Biochemist: The target is a 2Fe-2S ferredoxin-type domain-containing protein from Deltaproteobacteria.

Target sequence: MPKLKLEPNGPLIEAPRKSNLLRVLLDRDIPVGNACGGKGLCASCKLTVLEGIKNLSAPNDTEAALAERNSLQKNERISCQTKLLGDVTITTSYWTEDLFDDKD

Starting nanobody, numbered sequentially along the chain: QVQLVESGGGLVQPGGSLRLSCAASGSSLRSMRVGWYRQAPGEQRESVASMGIFGRTNYADSVKGRFTISRDNAKNTVALQMNSLKPEDTAVYYCHARRNSEEGRVDYWGQGTQVTVSS

Backbone model:
């Protein structure tokens, strides 16, 4: 199973290959922007890929248009338009070390 | 916007127990770090207990083993069980929640509830 590592200091999440990346995160109560509800109409669900960008599905036309319109960096992806294909490490500018933790 | 309202404070003898509760409205606490802070007169506000989104807790050394933070995401509440209370625990206790979003890190605070531990 593909493994998704969240930084900083976040969990290692397993999800089936081809899982929608935004859905994987939201189903686990991880704060990710989703102003349009994952419909490919905004960039609020963008993520920064730290490792394993080739283990994500290639950008589709919807994502490419959003990336251009919103001036995304090369290591940024629109998670609602992205499928998990292998091991990846991701972050956002608003995830902090004290956000993620294990059960006590 | 998130509004936090504390309850459960009061006067208690040393060695006693209190349970503080914090009700949140306006938004769900599910994706938020939550916690309790306290401030005694003339002191800086200090963290007492906190809980991340997956339930891992952190406690100030002075309260470890005596205080327990919990949350109920279905009821949108946070609680602090305080046992073996000492006069040093006397303070105003504040509920805290932190939202992490593209717009930054936003902290929400309750108005506080007084806890007094005295003979």
């Amino acid at each position: 199973m593909p493994k998704l590592k969240l930084e900083p200091n976040g969990p290692l999440i397993e999800a089936p290959r081809k899982s929608n990346l935004l859905r994987v995160l939201l189903d686990r109560d991880i704060p990710v922007g989703n102003a349009c509800g994952g419909k490919g109409l905004c960039a609020s669900c963008k993520l920064t890929v730290l490792e394993g960008i080739k283990n994500l599905s290639a950008p589709n036309d919807t994502e490419a248009a959003l990336a251009e319109r919103n001036s995304l960096q090369k290591n940024e992806r629109i998670s609602c338009q992205t499928k998990l294909l292998g091991d990846v490490t991701i972050t956002t500018s608003y995830w902090t070390e004290d956000l993620f933790d294990d059960k006590d | 916007q998130v509004q936090l309202v504390e309850s459960g404070g009061g006067l208690v003898q040393p060695g006693g127990s209190l349970r503080l509760s914090c009700a949140a409205s306006g938004s769900s606490l599910r994706s938020m770090r939550v916690g309790w802070y306290r401030q005694a007169p003339g002191e800086q506000r200090e963290s007492v207990a906190s809980m991340g989104i997956f339930g891992r807790t952190n406690y100030a050394d002075s309260v470890k083993g005596r205080f327990t933070i919990s949350r109920d995401n279905a009821k949108n509440t946070v609680a602090l069980q305080m046992n073996s209370l000492k006069p040093e625990d006397t303070a105003v206790y504040y509920c805290h929640a932190r939202r992490n979003s593209e717009e930054g890190r936003v902290d929400y605070w309750g108005q506080g509830t007084q806890v007094t531990v005295s003979s």

Structural biologist: All structures and effects on binding here come from a model's predictions, and none is measured.

Biochemist: What does G52Q, in the binder's CDR2, do?

Structural biologist: It makes a far poorer predicted binder. The backbone of G52 hydrogen-bonds to target D101, whereas with glutamine the model finds no reliable docking. Glycine has no side chain, so it may let this loop approach the target especially closely.

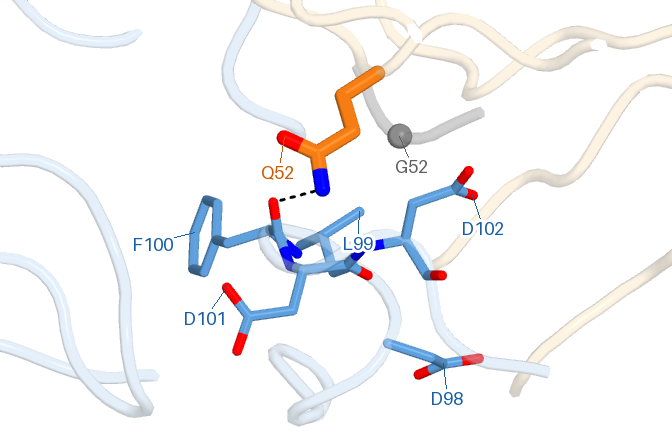
G52Q is shown near target D98 through D102, with the old side chain gray, the new one orange and target residues blue. Each close-up shows one of several predicted models, with close polar atoms joined by dashes; the discussion ignores those that don't recur across predictions.

Biochemist: And I53T with R56K, in the same loop?

Structural biologist: That variant is far inferior by the score. I53 rests against target I30, L99 and F100, with a backbone-to-backbone hydrogen bond to L99. R56 contacts target D101 and forms a salt bridge with D102. The variant has no dependable placement. Polar threonine may suit that hydrophobic patch badly, but the two mutations cannot be separated.

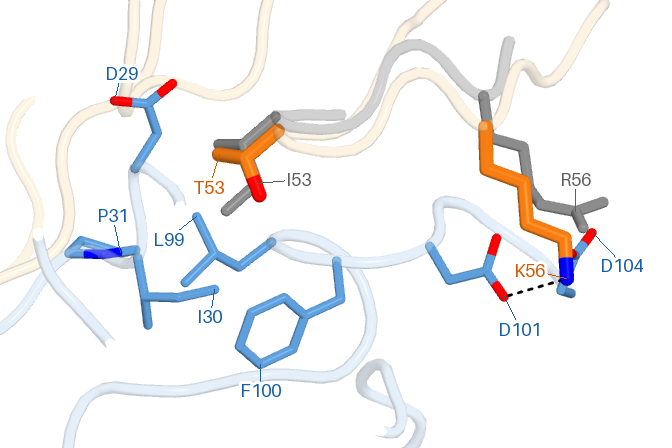
I53T and R56K are shown with target I30, L99, F100 and D101.

Biochemist: What about R56N alone?

Structural biologist: By the score it is about level with the running best, still the starting design. Asparagine gives up the salt bridge to target D102, but lies against D101 and D102 and hydrogen-bonds to the D101 backbone. A positive charge therefore seems dispensable here. R56 stays.

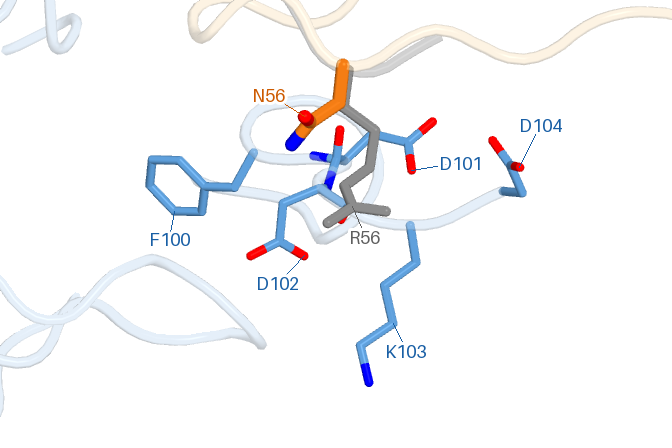
R56N is shown beside target F100 through D104.

Biochemist: How does G52Y fare?

Structural biologist: It is a poorer predicted binder. Where glycine makes its backbone hydrogen bond to target D101, tyrosine leaves the docking uncertain. An amide and an aromatic ring both do worse, which suggests a shortage of room.

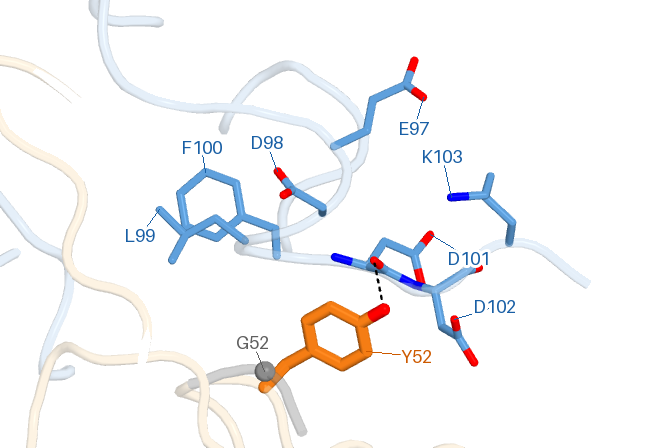
G52Y is shown with target E97 through K103.

Biochemist: Next is S31N in CDR1, together with F54R in CDR2.

Structural biologist: The pair is inferior by the score. Binder S31 hydrogen-bonds to the backbone of target D29 and touches P31, while F54 nestles against target P11, I30 and F100. No convincing complex emerges after the change. Arginine would bring charge into a nonpolar patch, a plausible cost, though S31N could also contribute.

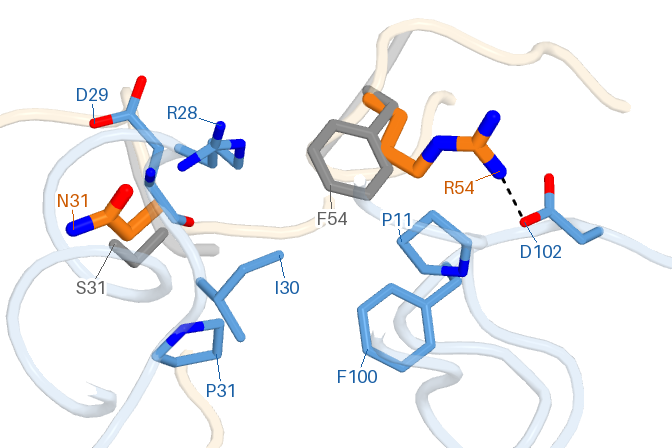
S31N and F54R are shown with target P11, D29, I30, P31 and F100.

Biochemist: What happens with R30F in CDR1 and G55N in CDR2?

Structural biologist: The result is a far poorer predicted binder. Binder R30 leans on target D29, and G55 only grazes target D101. The model cannot place the variant with confidence. Those modest contacts do not explain so large a drop, although losing glycine might strain the loop.

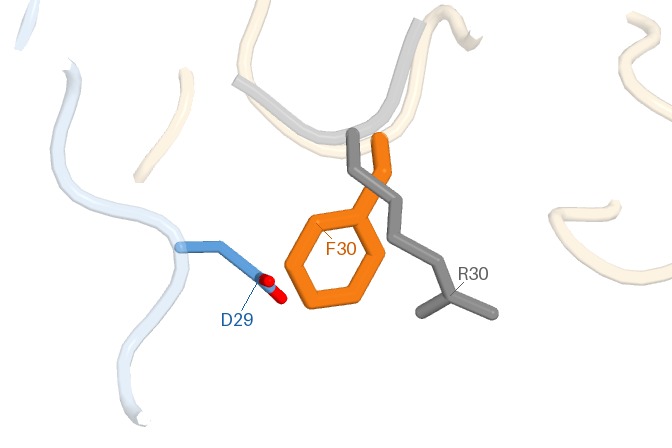
R30F is shown near target D29, with the variant laid onto the earlier design's pose.

Biochemist: And T57H in CDR2 with V106T in CDR3?

Structural biologist: This is a better predicted binder and becomes the running best, with both mutations kept. Neither original residue touches the target consistently. H57 now brushes target D102, while T106 remains out of contact. That hardly accounts for the gain, and neither mutation can be credited alone.

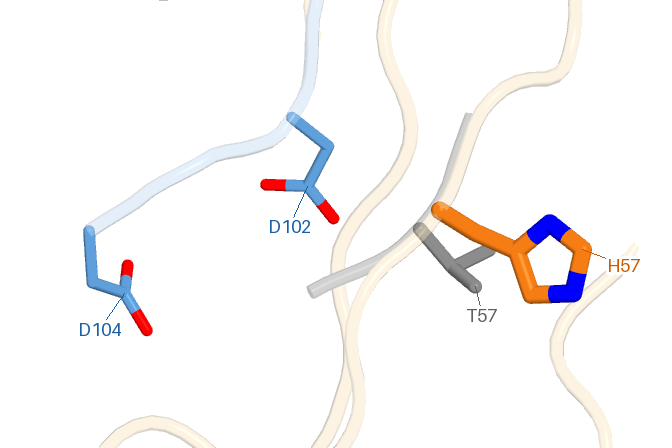
T57H is shown with target D102 and D104.

Biochemist: On that background, what do L29I in CDR1 and I53L in CDR2 give?

Structural biologist: A variant superior by the score, so both carry forward. Binder position 29 has no stable target contact before or after. L53 preserves isoleucine's contacts with target I30, L99 and F100, including the backbone hydrogen bond, while binder R56 stops resting on target D101. Leucine may fit the patch more comfortably, or I29 may help shape CDR1; the contacts cannot tell us.

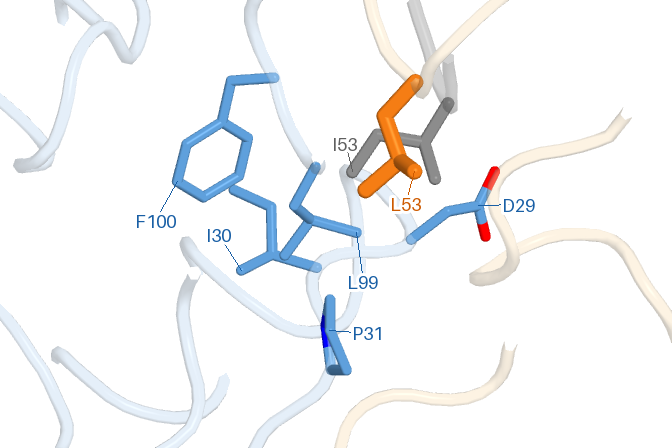
I53L is shown with target D29, I30, P31, L99 and F100.

Biochemist: What about S50A, in CDR2?

Structural biologist: Against the running best, it is far inferior by the score. In that design S50 hydrogen-bonds to target D104, the last residue of the chain. Alanine lacks the hydroxyl, and the docking becomes unreliable. Since this is a single mutation, the hydroxyl appears important, perhaps for holding the target's acidic tail.

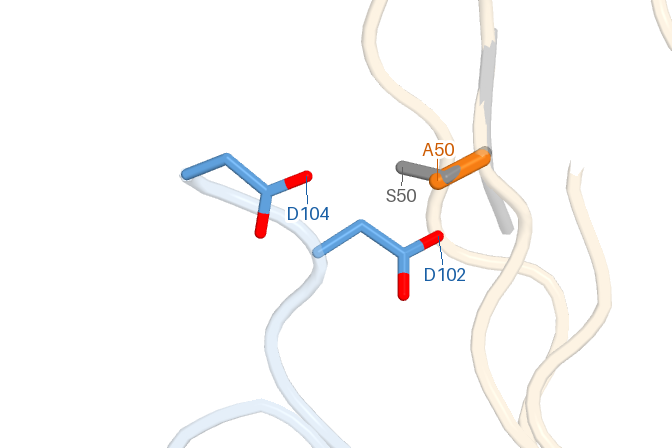
S50A is shown near target D102 and D104, with the variant laid onto the earlier design's pose.

Biochemist: How does E103Y, in CDR3, compare?

Structural biologist: It gives a better predicted binder and joins the running best. Neither side chain makes a lasting target contact. Elsewhere, binder R98 gains a hydrogen bond to target T96, while binder G52 and N58 lose theirs to target D102. The effect seems indirect: tyrosine may adjust the loop, or removing a negative charge may help near an acidic target segment.

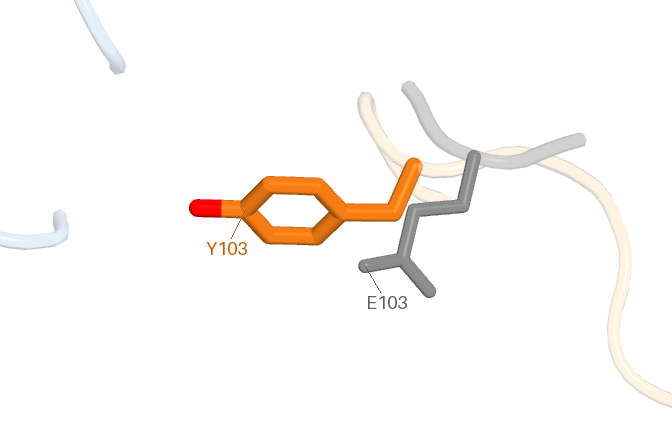
E103Y is shown with no target residue close enough to be drawn.

Biochemist: Staying in CDR3, what about N100L with E102Y?

Structural biologist: By the score, that variant is far inferior. Binder N100 hydrogen-bonds to target T96 and the Y94 backbone, and touches L99. Binder E102 hydrogen-bonds to target S44 and lies against S44 and Y94. The variant yields no trustworthy arrangement. Leucine cannot make side-chain hydrogen bonds and tyrosine is bulkier than glutamate, so either could disturb this polar network.

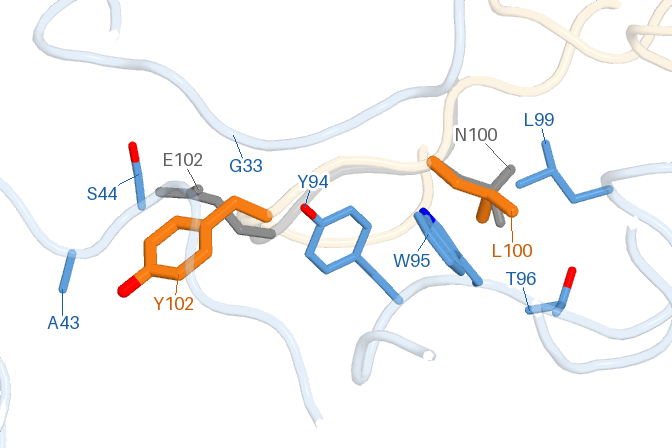
N100L and E102Y are shown with target S44, Y94, T96 and L99.

Biochemist: And R33N in CDR1 with S101A in CDR3?

Structural biologist: Together they make a far poorer predicted binder. R33 forms salt bridges with target D98 and D101 and hydrogen-bonds to the D98 backbone. The variant docks differently, with N33 bonding to the backbone of target T96 and touching L99. Binder position 101 only skims target Y94 either way. Losing the salt bridges is the likelier cause, though it is not isolated.

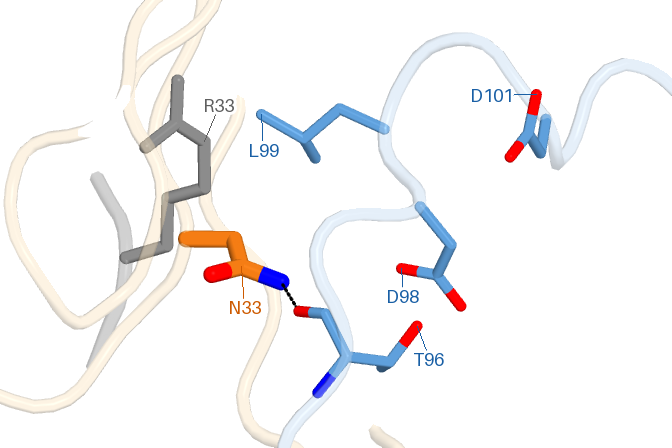
R33N is shown with target T96, D98, L99 and D101.

Biochemist: What does R30S do by itself?

Structural biologist: It is about as good a predicted binder as the running best, which keeps R30. Serine maintains the contact with target D29 and adds a hydrogen bond to it, while binder R56 gains a salt bridge to target D101. Extra contacts need not bring an advantage, and arginine's length and charge look optional here.

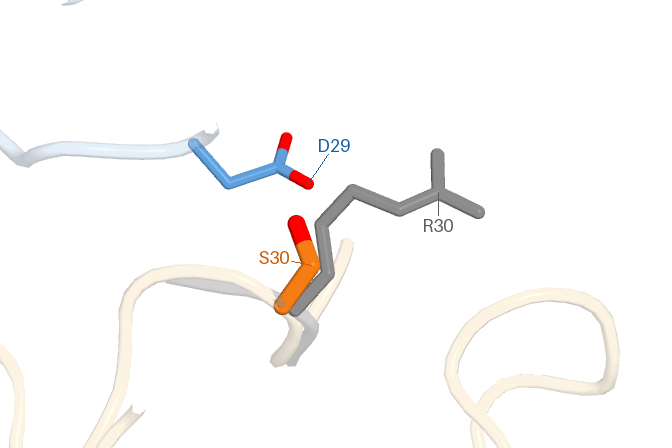
R30S is shown beside target D29.

Biochemist: What about G52L with N58R, in CDR2?

Structural biologist: That combination is far inferior by the score. G52 lightly touches target D98 through D101, whereas L52 presses on D101 and D102. Binder N58's hydrogen bond to target D101 becomes a salt bridge, with added contact to D102. However, binder R33 loses its packing and backbone hydrogen bond with target D98, and binder R98 loses its bond to target T96. The larger side chains may displace the tail, consistent with the other substitutions at 52.

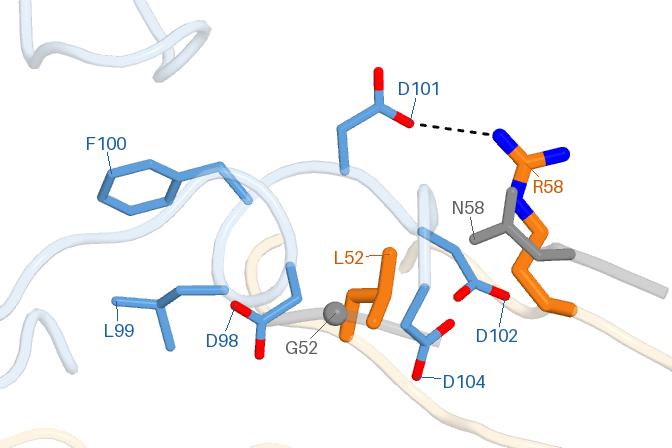
G52L and N58R are shown with target D98 through D102, and D104.

Biochemist: And R30I in CDR1 with E102G in CDR3?

Structural biologist: A far poorer predicted binder results. The running best has R30 against target D29 and E102 against target S44 and Y94, but the variant's placement is unresolved. Since serine is tolerated at 30, I suspect the loss of glutamate and its hydrogen bond to S44, though isoleucine beside an aspartate may also be unfavorable.

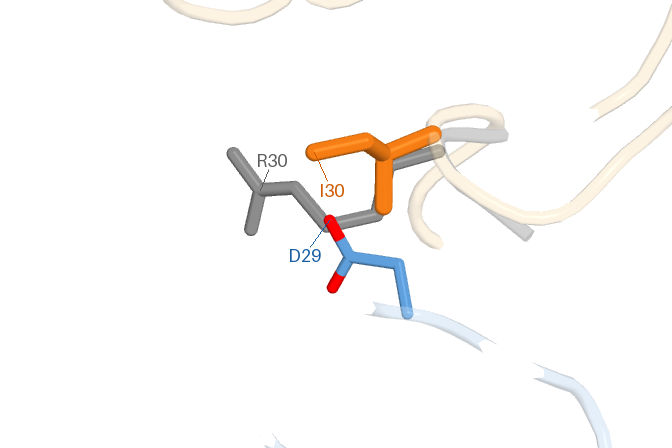
R30I is shown near target D29, with the variant laid onto the earlier design's pose.

Biochemist: How does L53V in CDR2 fare with S101A in CDR3?

Structural biologist: It is far inferior by the score. L53 sits against target I30, L99 and F100, and binder S101 scarcely reaches target Y94; with both replaced, the model settles on no clear complex. Valine may be too short for the patch. But S101A appears in both this and the R33N variant, so it could matter despite its faint contact.

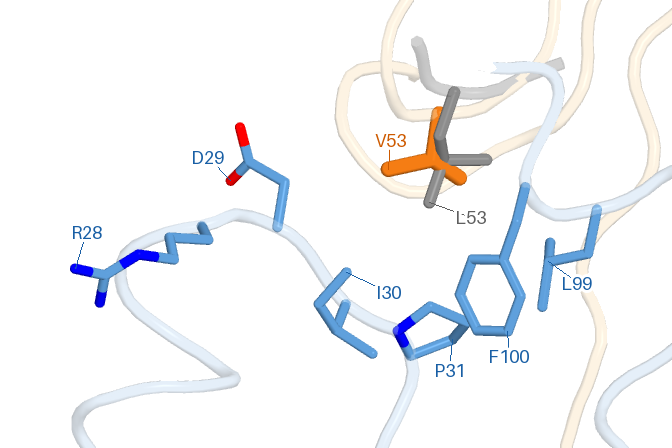
L53V is shown with target I30, P31, L99 and F100.

Biochemist: What about F54L in CDR2 with E102Y in CDR3?

Structural biologist: This is a far poorer predicted binder. L54 keeps phenylalanine's contacts with target P11 and F100 and adds a backbone hydrogen bond to F100, but no longer reaches I30. Binder Y102 still lies against target S44 and Y94, without the hydrogen bond to S44. Binder R98 also loses its bond to target T96. Either less hydrophobic coverage or the missing polar bonds could be responsible.

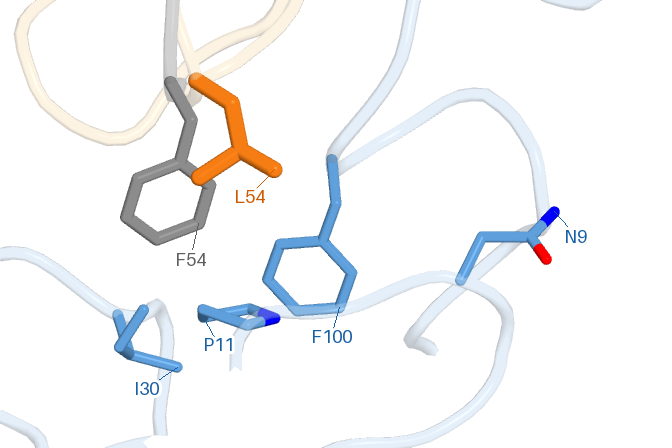
F54L is shown with target N9, P11, I30 and F100.

Biochemist: Which design is best overall?

Structural biologist: The one carrying L29I, I53L, T57H, E103Y and V106T. It is a far better predicted binder than the start, although its modelled interface is only moderately confident.

Final sequence: QVQLVESGGGLVQPGGSLRLSCAASGSSIRSMRVGWYRQAPGEQRESVASMGLFGRHNYADSVKGRFTISRDNAKNTVALQMNSLKPEDTAVYYCHARRNSEYGRTDYWGQGTQVTVSS

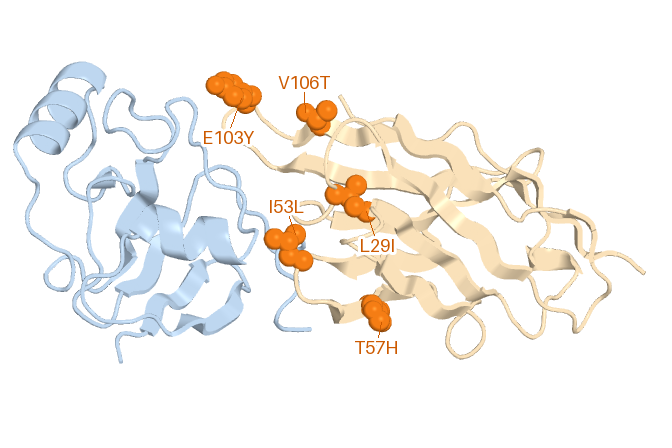
The final complex is shown with the target pale blue, the binder pale orange and side chains that differ from the start as orange spheres.

Biochemist: So what does this target want from a binder?

Structural biologist: The predictions favor hydrophobic side chains on the patch formed by target P11, I30, L99 and F100: leucine or isoleucine at binder 53, and phenylalanine at 54. For the target's acidic tail, they favor binder R33 pairing with D98 and D101, binder R98 reaching D98 and T96, and binder N58 bonding to D101. Binder N100 and E102 supply hydrogen bonds around target S44, Y94 and T96, and binder S31 bonds to the backbone of target D29. Much of this rests on paired mutations, so individual contributions remain uncertain.

The clearest things to avoid are a bulky side chain at binder 52 and losing the hydroxyl at 50. Shortening 53 or 54, making them polar, or replacing R33, N100 or E102 also looks risky. Binder positions 30 and 56 tolerate serine and asparagine respectively, and tyrosine is favored over glutamate at 103, even without steady contact with the target.